A strip of leucines, methionines and aromatic rings, bordered by charged and polar side chains, poses a problem: a binder must cover the oily surface without stranding the charges beside it. The site belongs to cytochrome b562 from Marinomonas, and the binder is a helical minibinder of 81 residues. All structures and outcomes here are computed predictions, with nothing measured at the bench.

Target sequence: MYKRLFIGALATFAISTNVMAHGACEARPLHDDMVGIQKKLKAMSGSLKSGDNEQAAINVEQVITLFKNAREQTPYLFVEKKLSGDELAKEMAEYQSVIDDTIVVFTSLETALENNDSAKIKSLMGQIGKQKHIGHSNFKADC

Starting binder: EDEEERRRREQRRLKELADIFDIFLDAFESGDEDTREVAEERFKAALELAEDSKNPAVRELIAAIVALYRLYFLYRRLNSR

Here is the predicted structure of the unmutated complex.
């Protein structure tokens, strides 16, 4: 069954050749402008797993700063694809809009992690009740 | 149910969502479609379990995952041109 194993890769999980091939083709669009953001997001996840919500909020604040910086830069992917003129303007506007929405969400997350009080919980639960179909629809439609 | 028990349950939900969030980050970094599909199914199940959560950190973490997915999708769309 699996003598043609995908598993030259499995037996040699340390085989760098697969990583190099992927790195050469796929890593560049996310490399320079998103690496720092991903590192801070992983730090936030680690803080949450350890139950340290205050440290997680600090990590979220750092992520927000990185998103604000990224918002002011042209993504490397747009340069690599040689976007120009109206196409560049359109894609930059969409990029900045998604980043702005993301900053709003992460700002709310930071506040929720810092406070975690019952009055704020009741207010946000009312909002989530109105948005549950939107959240499901966006996730399903875009995934 | 007293307030301390509710707080402990919501903290456990937050830790469970953090595990799912970490899986999403690994899937997005690797670009592996099979891993991404698994992470999406686990997230969909977590959404249903978290609908009755009273902890705003739980709900905002869910929203953060959605926001990151929108950003990732934008990059994937442009990268495929």
């Amino acid at each position: 069954m699996y003598k043609r194993l995908f598993i030259g890769a499995l037996a040699t999980f340390a085989i760098s050749t697969n990583v190099m091939a992927h790195g050469a083709c796929e890593a560049r669009p996310l490399h320079d402008d998103m690496v720092g953001i991903q590192k801070k997001l992983k730090a936030m996840s680690g803080s949450l797993k350890s139950g340290d919500n205050e440290q997680a909020a600090i990590n979220v604040e750092q992520v927000i700063t990185l998103f604000k910086n990224a918002r002011e830069q042209t993504p490397y992917l747009f340069v690599e694809k040689k976007l120009s003129g109206d196409e560049l303007a359109k894609e930059m506007a969409e990029y900045q809009s998604v980043i702005d929405d993301t900053i709003v969400v992460f700002t709310s997350l930071e506040t929720a992690l810092e406070n975690n009080d019952s009055a704020k919980i009741k207010s946000l639960m009312g909002q989530i009740g109105k948005q549950k179909h939107i959240g499901h629809s966006n996730f399903k439609a875009d995934c | 149910e007293d307030e301390e028990e509710r707080r402990r349950r919501e903290q456990r939900r937050l830790k469970e969502l953090a595990d799912i969030f970490d899986i999403f980050l690994d899937a997005f970094e690797s670009g592996d479609e099979d891993t991404r599909e698994v992470a999406e199914e686990r997230f969909k199940a977590a959404l249903e379990l978290a609908e009755d959560s009273k902890n705003p950190a739980v709900r905002e973490l869910i929203a953060a995952i959605v926001a990151l997915y929108r950003l990732y999708f934008l990059y994937r769309r442009l990268n495929s041109r």

The binder meets the target mainly through its first and third helices. Each round mutates the best design so far and is compared with it.

Round 1 makes Phe28Glu, Val38Arg, Glu60Ala and Arg81Gln. Phe28 grazes target Leu30 and Gln38, Val38 has no stable contact, Glu60 lies against target Ser108 and Leu109, and Arg81 bonds to target Lys81 and Glu87. Should the binder carry all four, its predicted affinity rises sharply, and they are carried forward. The binder shifts, with Ala60 on target Leu109 and Gln81 touching target Leu77 and Lys81, while Glu28 and Arg38 make no lasting contact. Elsewhere, binder Tyr72 reaches target Met34 and binder Tyr75 hydrogen-bonds to target His31. Removing a charge beside a leucine may help, but no mutation can take sole credit.

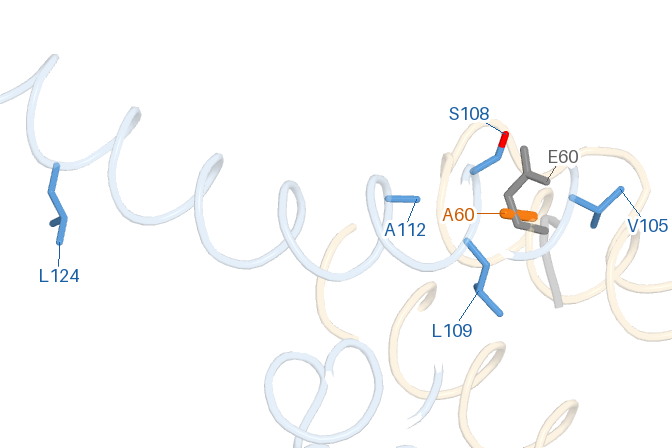
Glu60Ala near target Ser108, Leu109 and Ala112, with the old side chain gray, the new one orange and target residues blue. Each close-up shows one of several predicted models, with close polar atoms joined by dashes; the text goes by what most predictions agree on, which may be fewer bonds.

Round 2 combines Gln11Glu, Glu16Gln, Asp22Glu and Leu68Tyr. In the first helix, Gln11 hydrogen-bonds to target Asn53, Glu16 is free, and Asp22 engages target Ser45 and Lys49. Leu68, in the third, rests on target Leu41 and Phe106. Here predicted binding is essentially unaffected, and the set is dropped. In a shifted pose, Tyr68 adds target Ile37 and a hydrogen bond to Gln38. Glu22 keeps the salt bridge, but the bonds to target Ser45 and Asn53 go, so gains may offset losses.

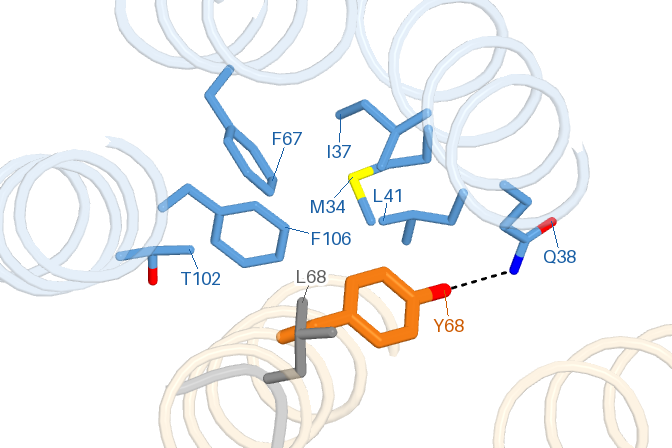
Leu68Tyr among target Ile37, Gln38, Leu41 and Phe106.

Round 3 tries Arg70Leu and Tyr75Trp in the third helix. Arg70 lies on target Val98 and forms a salt bridge with Asp101, while Tyr75 covers target Leu30 and Met34 and bonds to His31. With this pair, the binder is expected to bind far less readily. It moves, leaving Leu70 on target Gln131 and Trp75 without a stable partner. Leucine lacks the charge and tryptophan the hydroxyl, and either loss could matter.

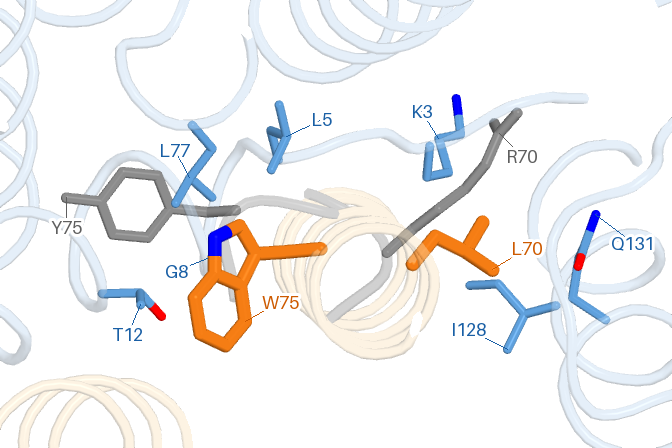
Tyr75Trp and Arg70Leu, with the old binder laid onto the new pose, and target residues including Leu77, Ile128 and Gln131.

Round 4 brings Leu68Phe, at the contact with target Leu41 and Phe106, and Leu78Val, where the third helix meets target Pro75, Leu77 and Phe78. Once both are in the sequence, computed affinity is about the same, and neither is kept. Phe68 spreads to target Met34, Ile37 and Phe67, and Val78 retains target Pro75 and Phe78. Position 68 seems to have room for a ring, though wider contact brings no net gain here.

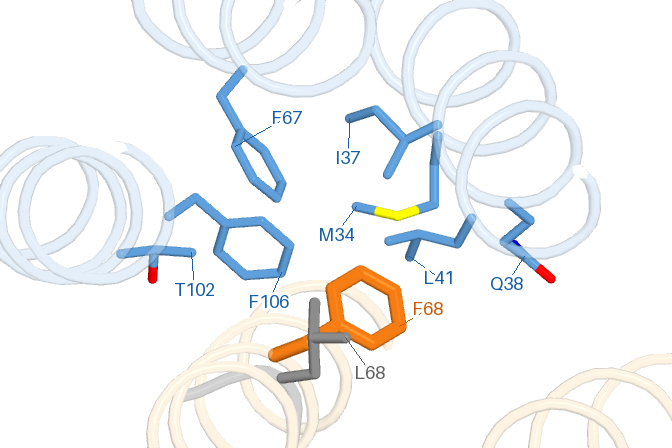
Leu68Phe with target Met34, Ile37, Leu41, Phe67 and Phe106.

Round 5 introduces Leu14Arg, Phe21Tyr, Asp22Arg and Leu61Ala. Leu14 brushes target Asn53, Phe21 sits on target Leu41 and Met44, Asp22 pairs with target Lys49, and Leu61 covers target Leu48 and Leu109. Our model suggests that the set severely hinders recognition of the target. No reliable placement emerges, so new contacts cannot be read. Facing a lysine with arginine and removing a leucine from oily surface are both plausible causes.

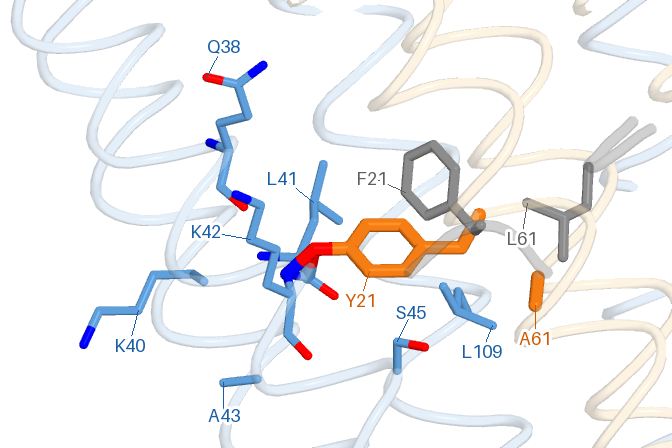
Phe21Tyr and Leu61Ala with target residues including Leu41, Ser45 and Leu109.

Round 6 pairs Phe21Ile with Asp22Glu, neighbours that face target Leu41 and Met44, and target Ser45 and Lys49, respectively. Should the binder carry both, its predicted affinity rises, and this becomes the best design so far. Ile21 only skims the target, while Glu22 keeps its hydrogen bond and salt bridge and now also rests against target Ser45. Binder Ala18 gains contact with target Ser45 and Lys49, and binder Glu29 bonds to target Gln38. The first helix may seat better, though Asp22Glu gave no net gain in round 2's combination.

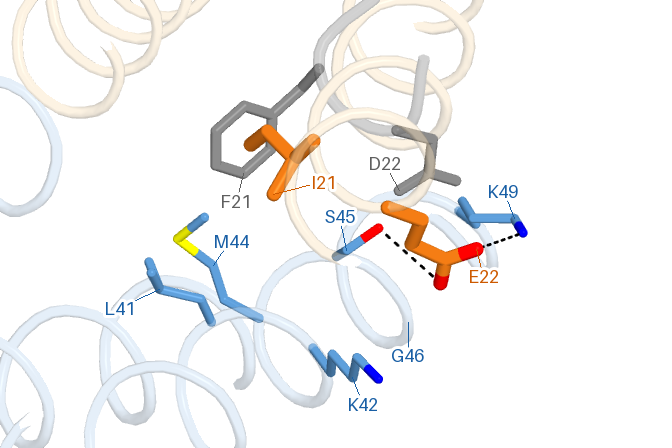
Asp22Glu and Phe21Ile beside target Leu41, Met44, Ser45 and Lys49.

Round 7 examines Ile21Leu and Leu68Tyr. Ile21 lightly touches target Leu41, Met44 and Ser45, and Leu68 rests on target Leu41 and Phe106. Modelled binding is little affected, and the pair is set aside. Leu21 remains a glancing contact, and Tyr68 again reaches target Ile37 and Gln38. As the pose shifts, binder Glu29 loses its own bond to target Gln38, so one partner may simply replace another.

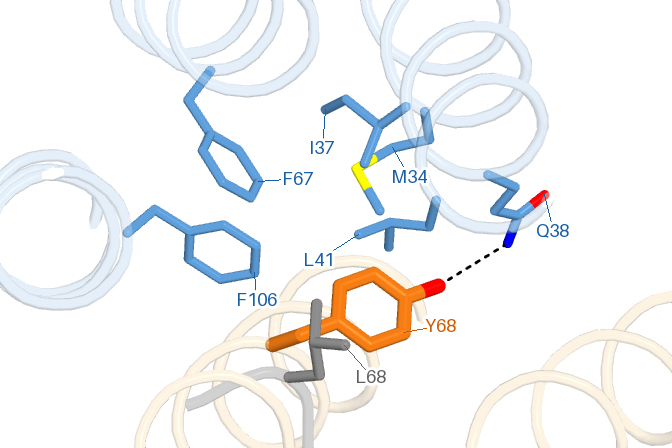
Leu68Tyr near target Met34, Ile37, Gln38, Leu41 and Phe106.

Round 8 makes Ala18Asn and Leu78Tyr. Ala18 nestles against target Ser45, Leu48 and Lys49, and Leu78 against target Pro75, Phe78 and Tyr95. So mutated, the binder is predicted to bind much less readily, and it has no dependable pose. Both replacements are larger and more polar, so either could crowd a close fit.

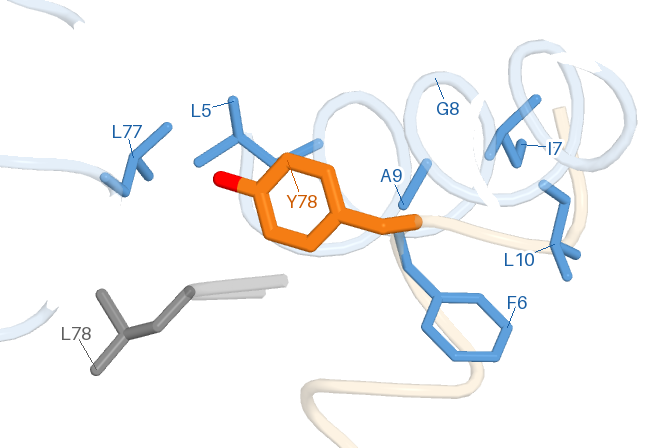
Leu78Tyr, with the variant laid onto the earlier design's pose, near target Leu5, Phe6, Leu10 and Leu77.

Round 9 combines Ile21Glu, Glu22Gln, Ala57Arg and Ala60Leu. Ile21 skims target Leu41 and Met44, Glu22 pairs with target Lys49, and the alanines touch target Ala112 and Leu109, respectively. Once these are in place, expected affinity is far lower, with no trustworthy arrangement of the complex. The set puts a charge by oily residues, removes a salt bridge and enlarges two small side chains, and these effects cannot be separated.

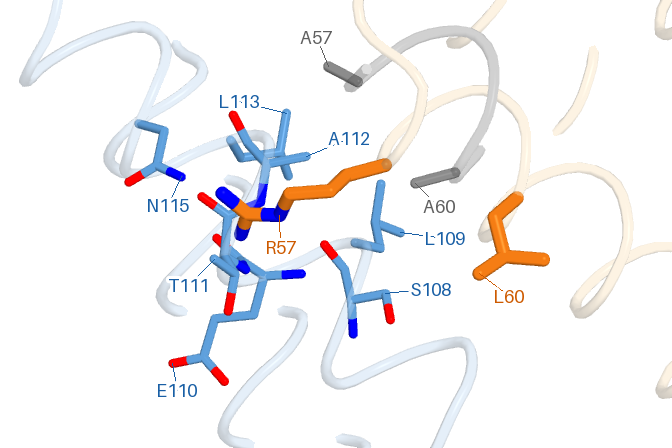
Ala60Leu and Ala57Arg, with the variant laid onto the earlier design's pose, by target Ser108, Leu109, Ala112 and Leu113.

Round 10 tests Leu25Ala and Ala64Tyr. Leu25 spans target Gln38, Leu41 and Lys42, and Ala64 faces target Phe106. Our model suggests that the pair greatly hinders recognition, and it cannot place the binder with confidence. Alanine probably leaves a gap under the first helix, while tyrosine may prop the third away from the target.

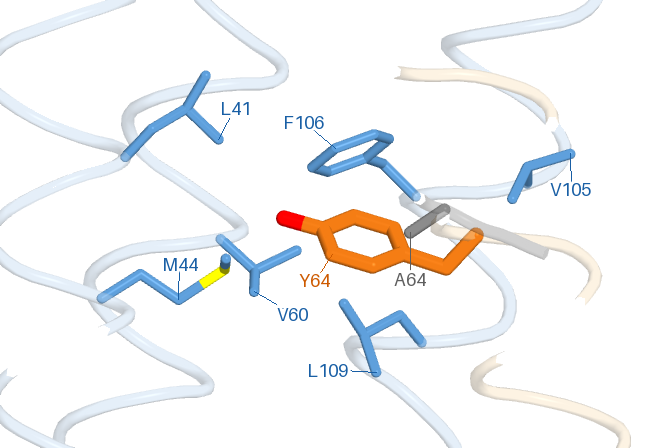
Ala64Tyr, with the variant laid onto the earlier design's pose, among target Leu41, Met44, Phe106 and Leu109.

Round 11 introduces Ile21Met, Glu22Phe, Ala67Asp and Arg76Met. Ile21 grazes target Met44 and its neighbours, Glu22 bonds to target Ser45 and Lys49, Ala67 touches target Thr102 and Val105, and Arg76 has no stable partner. Should the binder carry these, its predicted affinity falls steeply. In the altered pose, Met21 rests on target Met44, Phe22 on target Lys42 and Ser45, and Met76 brushes target Phe13. Asp67 bonds to target Thr102 but leaves Val105. The lost salt bridge and a carboxylate near oily surface are likely costs.

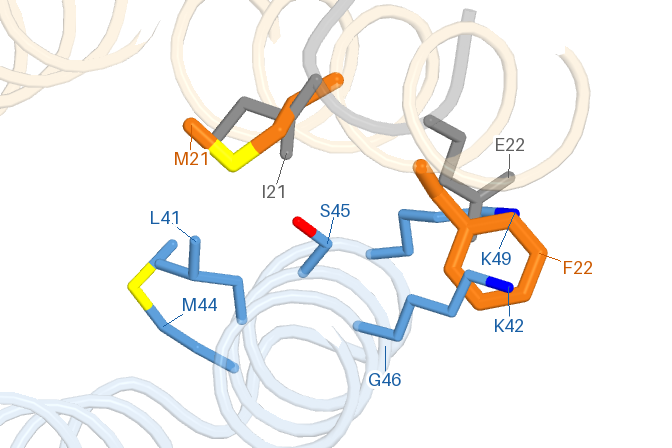
Glu22Phe and Ile21Met alongside target Lys42, Met44, Ser45 and Lys49.

Round 12 examines Ala64Met, opposite target Phe106, and Arg77Leu, where the arginine only brushes target Leu77, Glu91 and Glu94. Here computed binding is greatly diminished. Met64 reaches target Met44, Val105, Phe106 and Leu109, and binder Leu77 meets target Leu10 and Phe13. However, binder Leu25 loses target Gln38 and binder Ala67 loses target Thr102, suggesting that added bulk disturbs the seating of both helices.

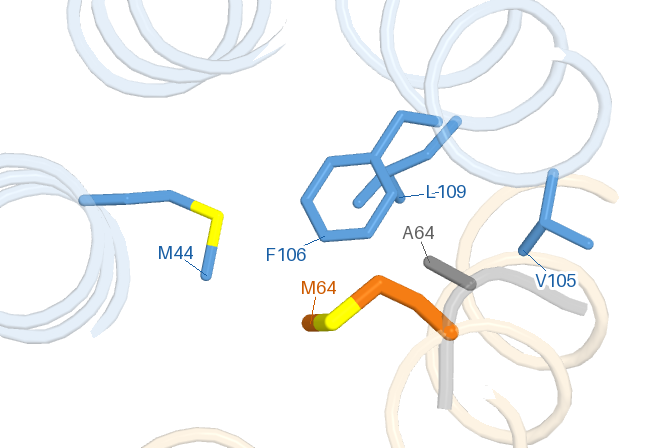
Ala64Met among target Met44, Val105, Phe106 and Leu109.

Round 13 couples Arg77Leu, at the same faint contact, with Leu71Ile, where the leucine touches target Phe67. Thus changed, the binder is expected to bind about as before, and neither mutation is retained. Ile71 adds target Ile99, and binder Leu77 merely grazes target Leu77. Since Arg77Leu is tolerated here, Ala64Met is the likelier cause of the fall in round 12.

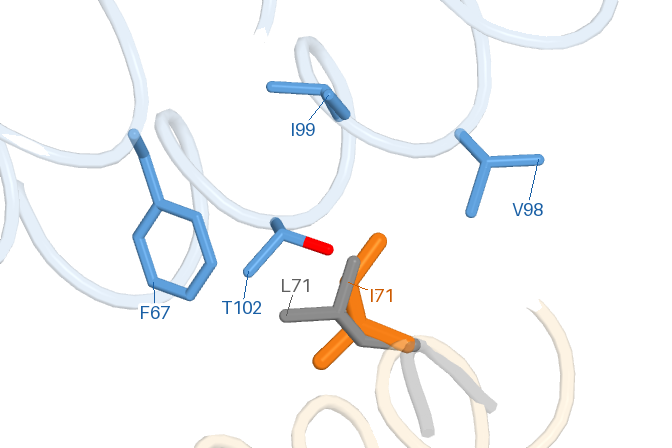
Leu71Ile with target Phe67, Val98, Ile99 and Thr102.

Round 14 makes Gly31Leu, Arg36Lys, Ala64Tyr and Arg77Val. Gly31, in a loop, and Arg36, in the second helix, have no lasting target contact. Ala64 faces target Phe106, and Arg77 lies at the interface's edge. With all four in the sequence, predicted affinity is much lower, and no credible pose is found. Crowding at position 64 would fit rounds 10 and 12, although losing a loop glycine might also strain the fold.

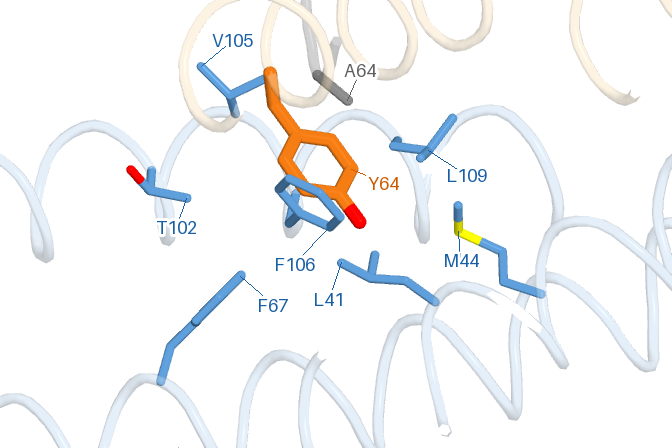
Ala64Tyr, with the variant laid onto the earlier design's pose, near target Leu41, Met44, Val105 and Phe106.

Round 15 tries Gln11Glu and Ser80Gly. Gln11 hydrogen-bonds to target Asn53, while Ser80 makes no stable contact. Our model suggests that recognition is essentially unchanged, and the pair is not kept. Glu11 gives up the bond and only brushes target Gly51 and Lys120, and Gly80 stays free. That peripheral hydrogen bond appears dispensable.

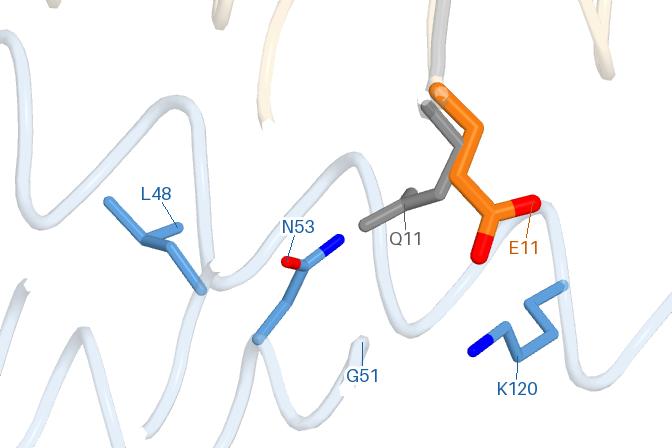
Gln11Glu near target Leu48, Gly51, Asn53 and Lys120.

Round 16 pairs Ala60Ser, at the contact with target Leu109, with Phe73Met, which replaces a ring that has no steady hold on the target. Should the binder carry both, its predicted affinity falls. Ser60 still touches target Leu109 and Met73 stays free, but the pose shifts and binder Ala67 loses target Val105. A hydroxyl may suit the leucine poorly, though the contacts do not settle the cause.

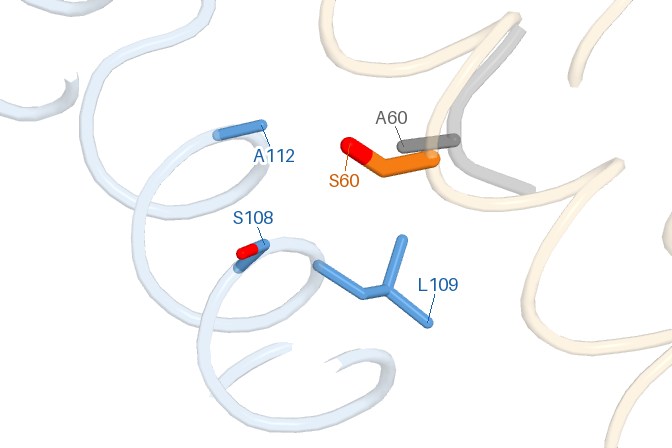
Ala60Ser beside target Ser108, Leu109 and Ala112.

The best design overall comes from round 6 and carries Phe21Ile, Asp22Glu, Phe28Glu, Val38Arg, Glu60Ala and Arg81Gln. Its interface is modelled with confidence, and it is predicted to bind far better than the starting binder.

Final binder: EDEEERRRREQRRLKELADIIEIFLDAEESGDEDTRERAEERFKAALELAEDSKNPAVRALIAAIVALYRLYFLYRRLNSQ

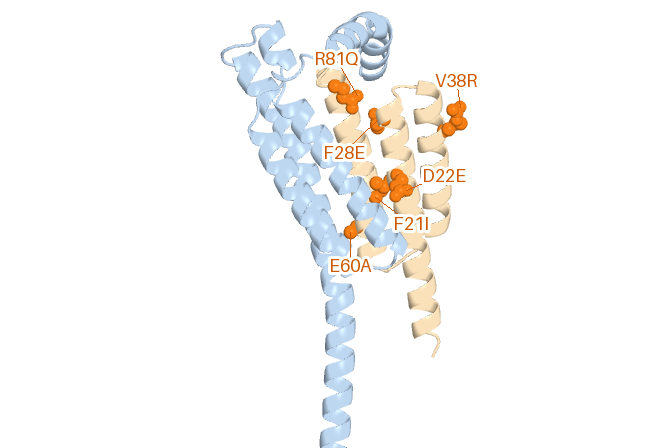
The whole final complex, with the target pale blue, the binder pale orange and side chains that differ from the start as orange spheres.

With mutations always made in groups, the lessons for single positions are inferences. The predictions favor a nonpolar core of binder Leu25, Leu61, Leu68, Leu71 and Leu78 over target Leu41, Leu48, Phe67, Phe78, Phe106 and Leu109. Rings appear tolerated at binder position 68, and a modest aliphatic side chain suits 21. Alanine is favored at binder positions 18, 57, 60, 64 and 67, with the strongest case at 64, opposite target Phe106.

Around that core, the favored design sets binder Asp19 and Glu22 against target Lys49, binder Asp26 and Glu29 against target Lys42, binder Arg70 against target Asp101, and binder Tyr75 against target His31. The predictions argue against enlarging the alanines or making them polar, cutting core leucines back to alanine, and giving up the acid at 22 or the pairings of Arg70 and Tyr75.